# A helical minibinder against UPF0125 protein DCS79_02370

The target is the UPF0125 protein DCS79_02370 from Gammaproteobacteria, and the binder is a 66-residue helical miniprotein. Every structure and binding outcome here is computed, and none is measured.

Target sequence: METQKNSEIQIEVVYASPTKQKLVTLTVRHGTTALEAVRLSNIAADFPEIEMGNLDLGIFSQPLDGKGRPLPDEYEVQDLDRVEIYRPLTIDPMQARLARAEEKRAAKEAAKKRKNEHPA

Starting binder: QYEELLNRQRAVQQLAILEGTPQSRAQFERSAKGILELIESIEDPDFRREAKRRLRRIIREFYRRQ

In silico complex, binder last:
């Protein structure tokens, strides 16, 4: 029993790190989500930084963030879509904690200086 | 601020993809439009200016090859 070819679409999945990029062309069934498309592409096998449980995706540079567009597990890909995997933000968690602590101290010092100003 | 840094990184990544991967004219134009919208949402004026300059160069090169 053959599956209907007309119910299948062609899409691309792409990822770029700072040093290399990979584009995978694949055929998927109508109704396939962006998340499923990424899994089917096996693109994560070439890029260990990609976490399949925490994907940020876009379609033609428009994020699937649940605000302007559906989430990756809700967006059904369309023929000739390009599914893009966004790289995780490269901020060291320790540096982020230190930066927040410094901001808090600076704000506290600024408030203290303002409070010490008195009209004569 | 986290969202601003994330969007800057995404813009750089998307520009690299636009420049470095094969695509049809229709795909290129959709992607370039999306990248411009992302760049316009970035707050840092120096980053926006430099990102737009890079986008214009990529667009010029794409159509030169057509």
């Amino acid at each position: 029993m053959e599956t209907q070819k007309n119910s299948e679409i062609q899409i691309e999945v792409v990822y770029a790190s700072p040093t290399k990029q990979k584009l995978v062309t694949l055929t998927v069934r109508h109704g396939t989500t962006a998340l499923e498309a990424v899994r089917l592409s096996n693109i994560a096998a070439d890029f260990p930084e990609i976490e399949m449980g925490n994907l940020d995706l876009g379609i033609f540079s428009q994020p699937l963030d649940g605000k302007g567009r559906p989430l990756p597990d809700e967006y059904e890909v369309q023929d000739l879509d390009r599914v893009e995997i966004y790289r995780p933000l490269t901020i060291d968690p320790m540096q982020a904690r230190l930066a927040r602590a410094e901001e808090k101290r600076a704000a506290k010092e600024a408030a203290k200086k303002r409070k010490n100003e008195h009209p004569a | 601020q986290y969202e601003e840094l994330l969007n800057r990184q995404r813009a750089v990544q998307q520009l690299a993809i636009l420049e470095g991967t094969p695509q049809s004219r229709a795909q290129f134009e959709r992607s370039a439009k999306g990248i411009l919208e992302l760049i316009e949402s970035i707050e840092d004026p120096d980053f926006r200016r430099e990102a737009k300059r890079r986008l214009r160069r990529i667009i010029r090169e794409f159509y030169r090859r057509q």

Binder helix 1 lies along the target's strands and adjoining loop, from L89 past Y86 to V14 and A16. The binder loop that follows meets target L23 and R82, and helix 2 covers target F60 and Q62. Each design edits the incumbent, the best binder so far.

## The turn between helices 1 and 2

Assuming the binder acquires T21L, the complex is predicted to be less stable. Leucine adds packing on target V14 and Q21 but cannot keep threonine's hydrogen bond to target R82. Binder G20 and Q9 also lose hydrogen bonds, so the added packing may not cover the cost.

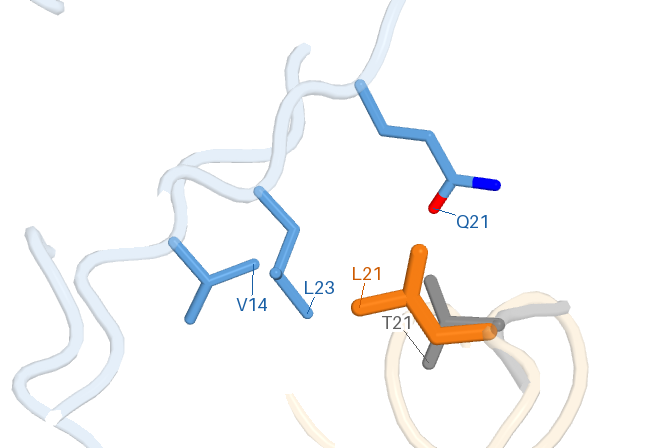
T21L beside target V14, Q21 and L23, with the old side chain gray, the new one orange and target residues blue. Throughout, dashed lines are the polar contacts of just the one model drawn; only those that persist from model to model count as bonds in the text.

G20K/T21L, placed in the starting binder, leaves predicted binding about where it was. Leucine makes the same trade, while lysine rests against target Q21 in place of glycine's backbone hydrogen bond. Since T21L alone does worse, a side chain at position 20 seems to compensate, though the incumbent stays.

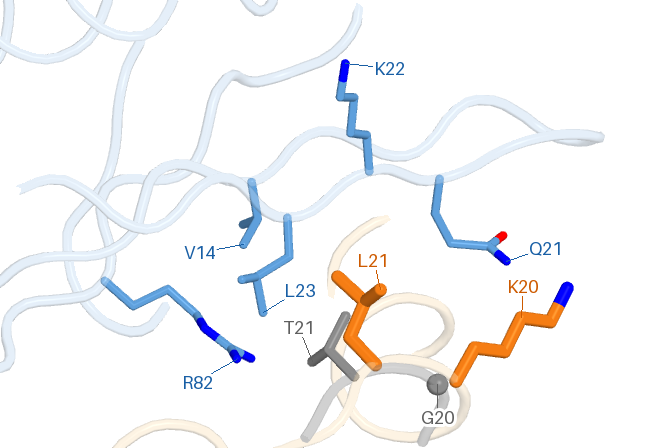
G20K/T21L with target V14, Q21, L23 and R82.

T21L/L38H produces tighter predicted binding than the incumbent and replaces it. L21 again lies on target V14 and Q21, and H38 reaches target P63, where leucine had no steady contact. Binder R10 also settles on P63, and the helix 1 hydrogen bonds rearrange. The comparison with T21L alone points to L38H, possibly acting through these adjustments.

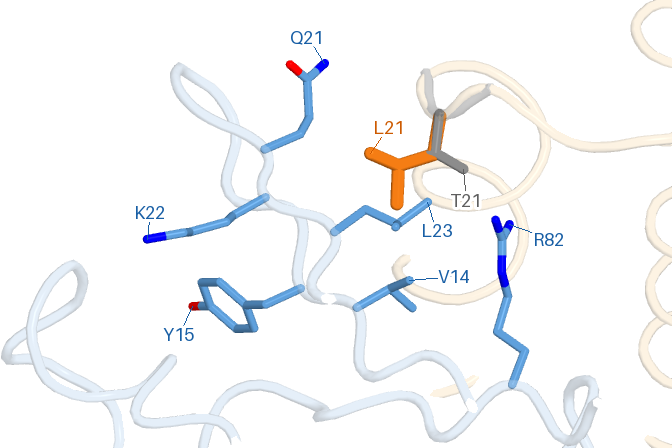
T21L among target V14, Q21, L23 and R82.

With L21S, the complex is expected to be about as stable as before. Serine swaps leucine's packing for hydrogen bonds to target Q21, apparently an even exchange. The incumbent keeps leucine.

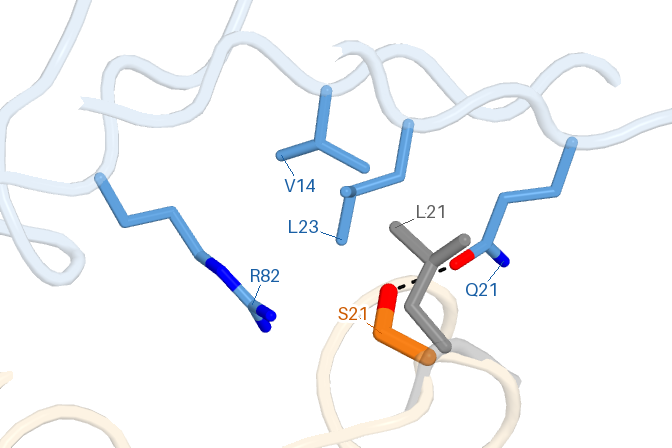
L21S near target V14, Q21 and L23.

## The binding face of helix 1

Q14M shifts predicted binding favorably and is carried forward. Glutamine hydrogen-bonds to target Y86 and the S61 backbone; methionine gives up those bonds and lies across S61, P63 and Y86. A flexible, nonpolar chain plausibly suits the proline and tyrosine rings. Binder H38 loses its P63 contact, so that contact seems dispensable.

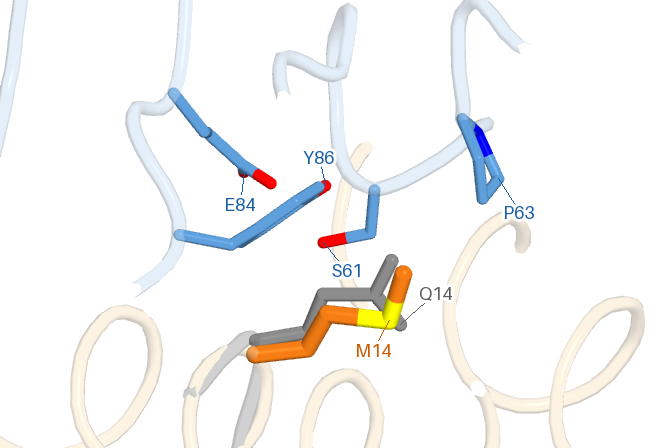
Q14M against target S61, P63 and Y86.

Compared with the incumbent, I17E produces looser modelled binding. Isoleucine sits on target V14 and E84, whereas glutamate touches A16 and brings a negative charge close to E84. Repulsion and lost hydrophobic cover probably outweigh the polar contacts gained elsewhere.

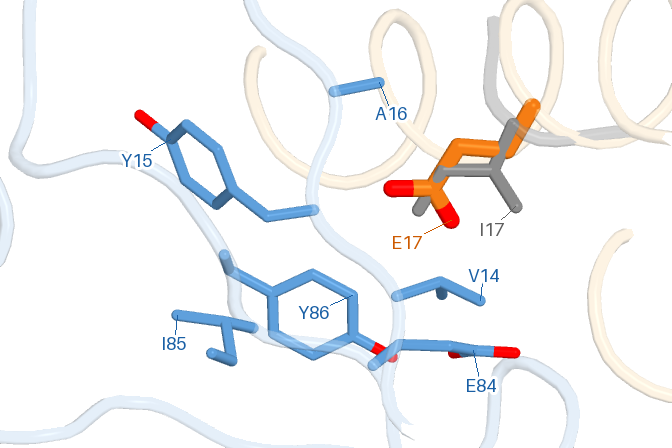
I17E near target V14, A16 and E84.

If the binder takes E3R, predicted stability stays about the same. A salt bridge to target K67 becomes a pairing of like charges, yet the reversal is tolerated, perhaps because solvent screens this end of the helix. E3 stays.

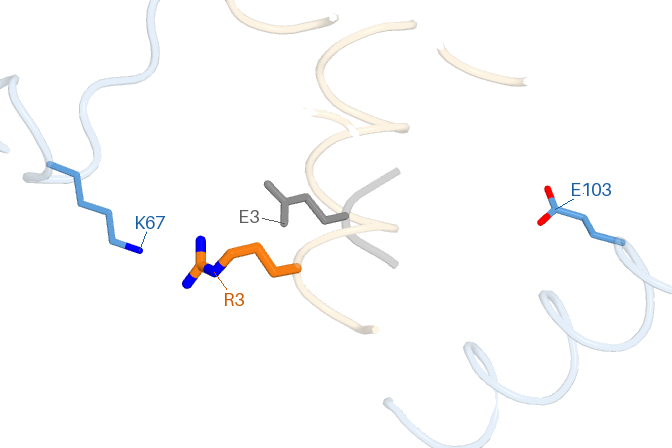
E3R with target K67 and E103.

G20L moves computed binding in a favorable direction and joins the incumbent. Glycine's backbone hydrogen bond to target Q21 gives way to side-chain packing on the same residue, as with lysine earlier. Leucine also favors a helix more than glycine does, which may steady the end of helix 1.

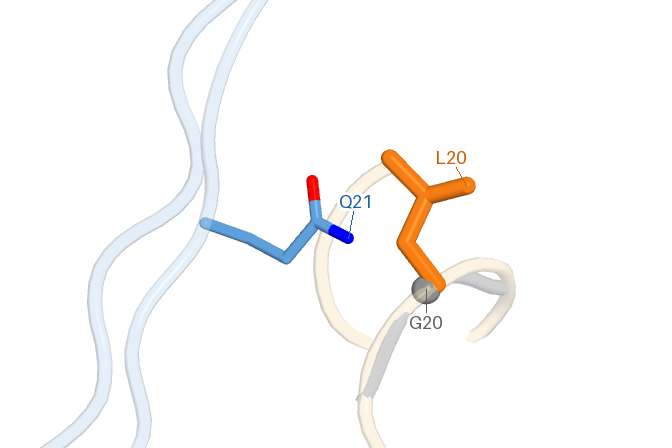
G20L beside target Q21.

Q9R yields predicted binding roughly equivalent to the incumbent's and is not kept. Arginine drops the hydrogen bonds to the backbone of target R87 and P88 and approaches R87's positive charge. It still leans on target L89, which may be enough here.

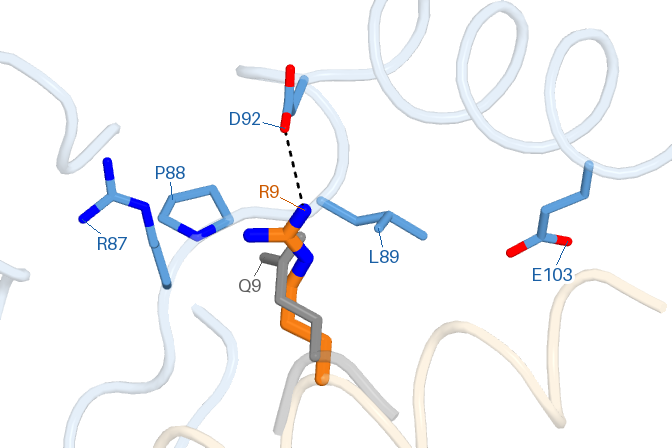
Q9R near target R87, P88 and L89.

Assuming the binder acquires M14E/R30K, the modelled complex is far less stable. E14 hydrogen-bonds to target Y86 but leaves P63, while K30 rests on target F60 as arginine did. Binder L5 and L20 lose their contacts too. Placing a charge on the patch methionine covered is a likely cost, although the two edits are not separated.

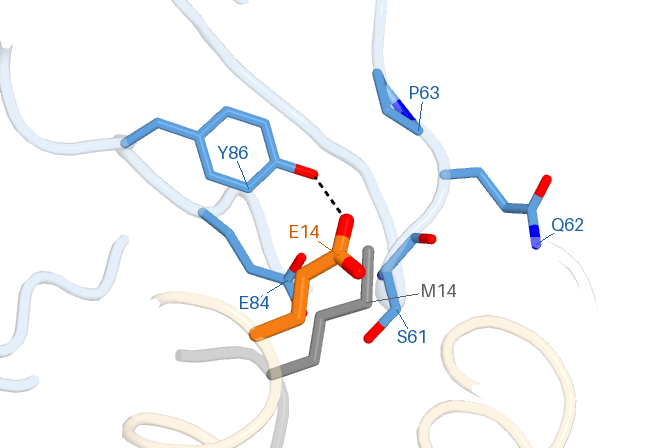
M14E with target S61, P63 and Y86.

Q13Y, placed in the incumbent, shifts predicted binding unfavorably. Tyrosine trades glutamine's hydrogen bond to the backbone of target R87 for bonds to the A16 and I85 backbones, and it packs more widely. Binder L5 comes off target L89. The ring may be too bulky for the helix to seat well, but the contacts alone do not explain the decline.

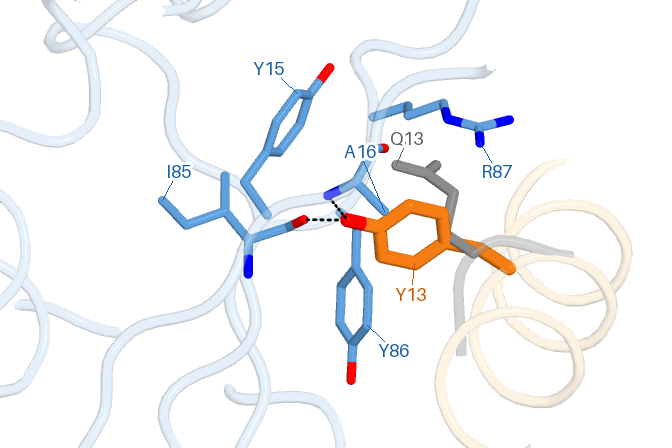
Q13Y among target A16, I85, Y86 and R87.

Q9E gives much the same computed binding as the incumbent. Glutamate replaces the backbone hydrogen bonds with a salt bridge to target R87 and remains on L89. Neither charge at position 9 makes a clear difference, and glutamine stays.

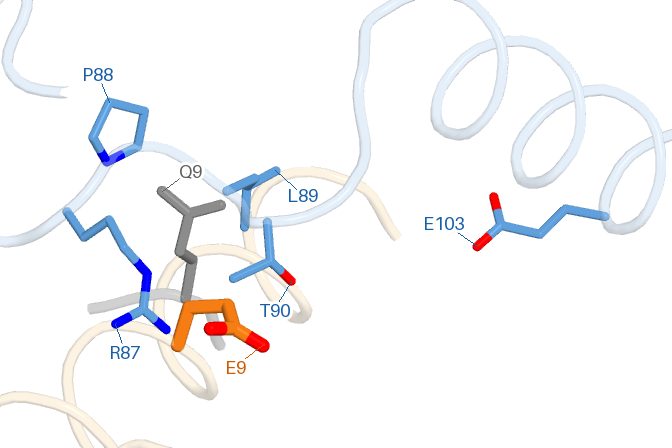
Q9E near target R87, P88 and L89.

## Helix 3 and the binder's N-terminal end

With R53L/R57Q, the complex is predicted to be about as stable as before. Both positions lie on helix 3 and make no lasting target contact before or after, which probably explains the indifference. Neither edit is kept.

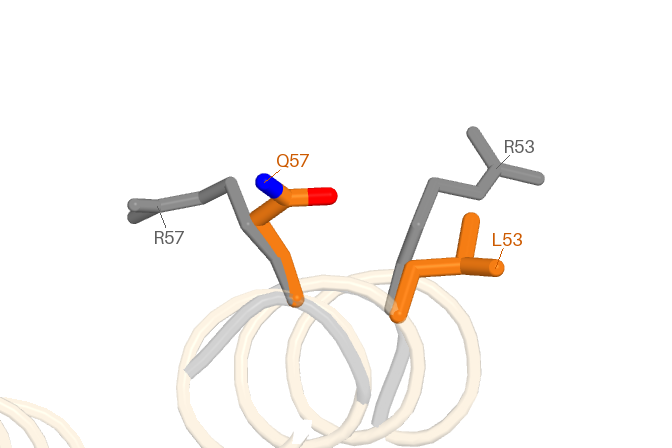
R53L/R57Q, with no target residue close enough to be drawn.

L5F/E50D leaves expected binding about where it was. Phenylalanine keeps leucine's contact with target L89 and extends to I91, while position 50 remains off the interface. The extra nonpolar contact brings no evident benefit, and the incumbent stands.

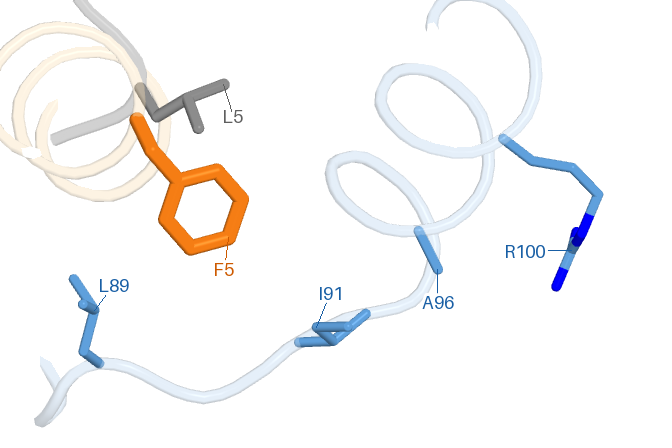
L5F with target L89, I91, A96 and R100.

R60Q produces about equivalent predicted binding and is set aside. Neither side chain engages the target steadily, so removing this helix 3 charge appears to matter little.

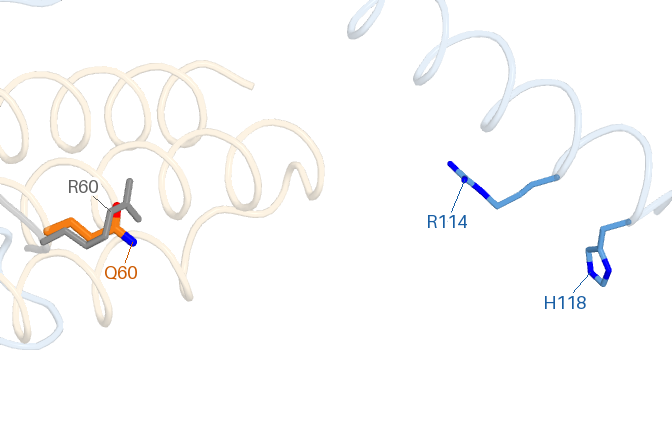
R60Q with target R114 and H118.

## Across the binder's helices

If the binder takes R10Y/R30Q, the predicted complex is less stable. Tyrosine still touches target P63 and Y86, but the salt bridge to D56 becomes mere packing. Q30 stays on target F60. The lost charge pair is a plausible cause, though R30Q may contribute.

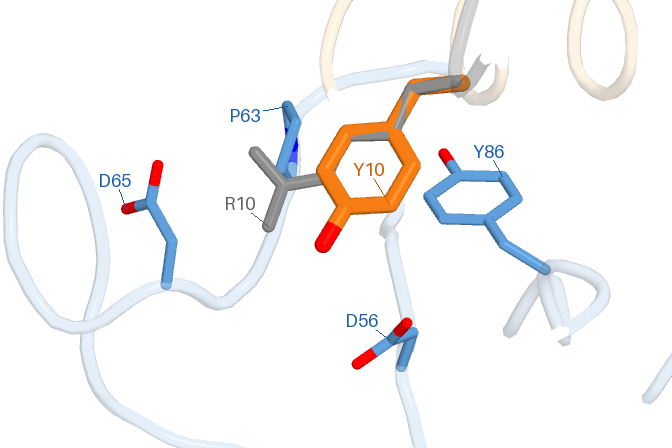
R10Y beside target D56, P63 and Y86.

M14L/R57H shifts modelled binding sharply for the worse. Leucine holds target S61 and Y86 but misses P63, and H57 stays clear of the target. The binder changes pose, with its Y2 and L5 sliding from target L89 to I91. Since position 57 accepts glutamine in an earlier pair, suspicion falls on the shorter, branched leucine, though it is not tested alone.

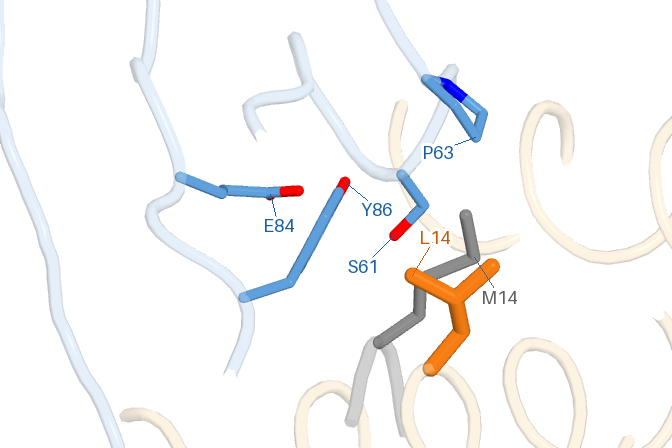
M14L with target S61, P63 and Y86.

Against the incumbent, I17N/S31Q produces looser predicted binding. Asparagine hydrogen-bonds to target E84 and abandons V14. Q31 reaches target F60, S61 and E84, which serine only grazed, and the pose moves. Either edit could be responsible, but the result echoes I17E in suggesting that V14 needs a nonpolar partner at position 17.

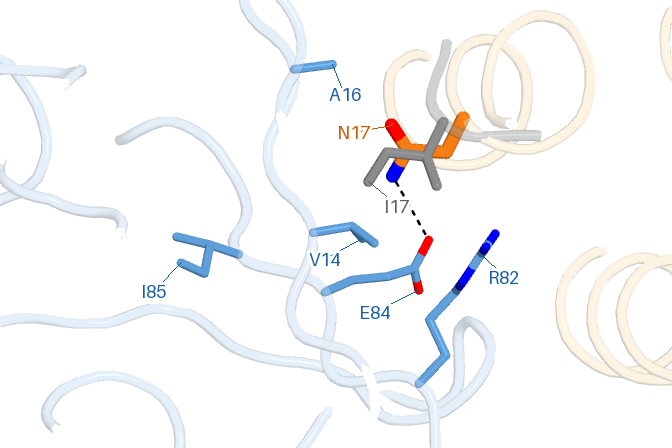
I17N near target V14, A16 and E84.

With Q9R/G34P, the complex is expected to be about as stable as before. R9 again sits near the like charge of target R87, this time hydrogen-bonding to the P88 backbone. P34 presses on target S61 and Q62, which glycine hardly reached. Proline's tendency to disturb a helix may offset that contact, and the incumbent is unchanged.

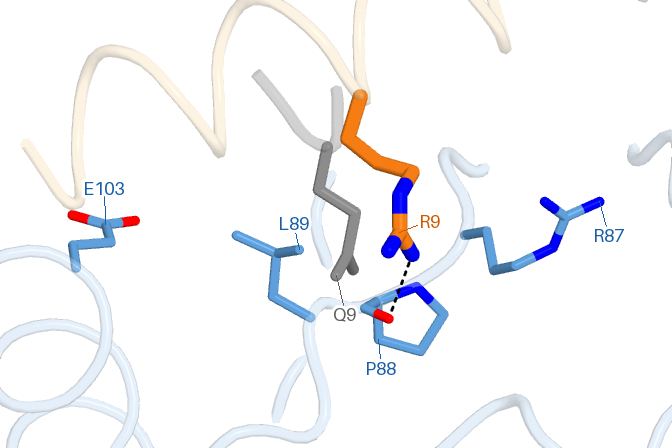
Q9R near target R87, P88 and L89.

## The resulting interface

The best design carries Q14M/G20L/T21L/L38H. It is predicted to bind far better than the starting binder, with a confidently modelled interface.

Best binder: QYEELLNRQRAVQMLAILELLPQSRAQFERSAKGILEHIESIEDPDFRREAKRRLRRIIREFYRRQ

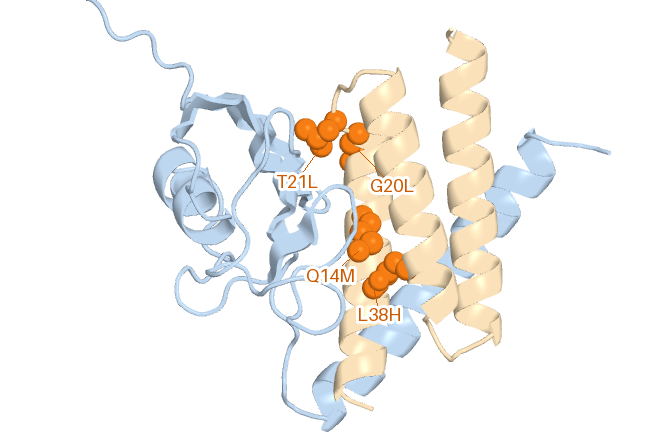
The whole final complex, with the target pale blue, the binder pale orange and the side chains that differ from the start as orange spheres.

## What the target wants

The predictions favor a binder anchored by the middle of helix 1. Position 14 does best with methionine spanning target S61, P63 and Y86, and position 17 with isoleucine over target V14. Around them, the models favor arginine at 10, paired with target D56, and glutamine at 13, bonded to the R87 backbone. Leucine at 20 is preferred to glycine against target Q21. Position 21 accepts leucine or serine once H38 is present, although H38 has no steady contact in the best design. Binder P22 and Q23 hold target R82, while Q27, R30 and E37 meet target E12, F60 and Q62.

The predictions argue against polar or acidic residues at 17, tyrosine at 13 and T21L on its own. On the evidence of paired edits, they also disfavor glutamate or leucine at 14 and tyrosine at 10. Charge changes at 3 and 9, a larger side chain at 5 and substitutions on helix 3 bring no predicted gain.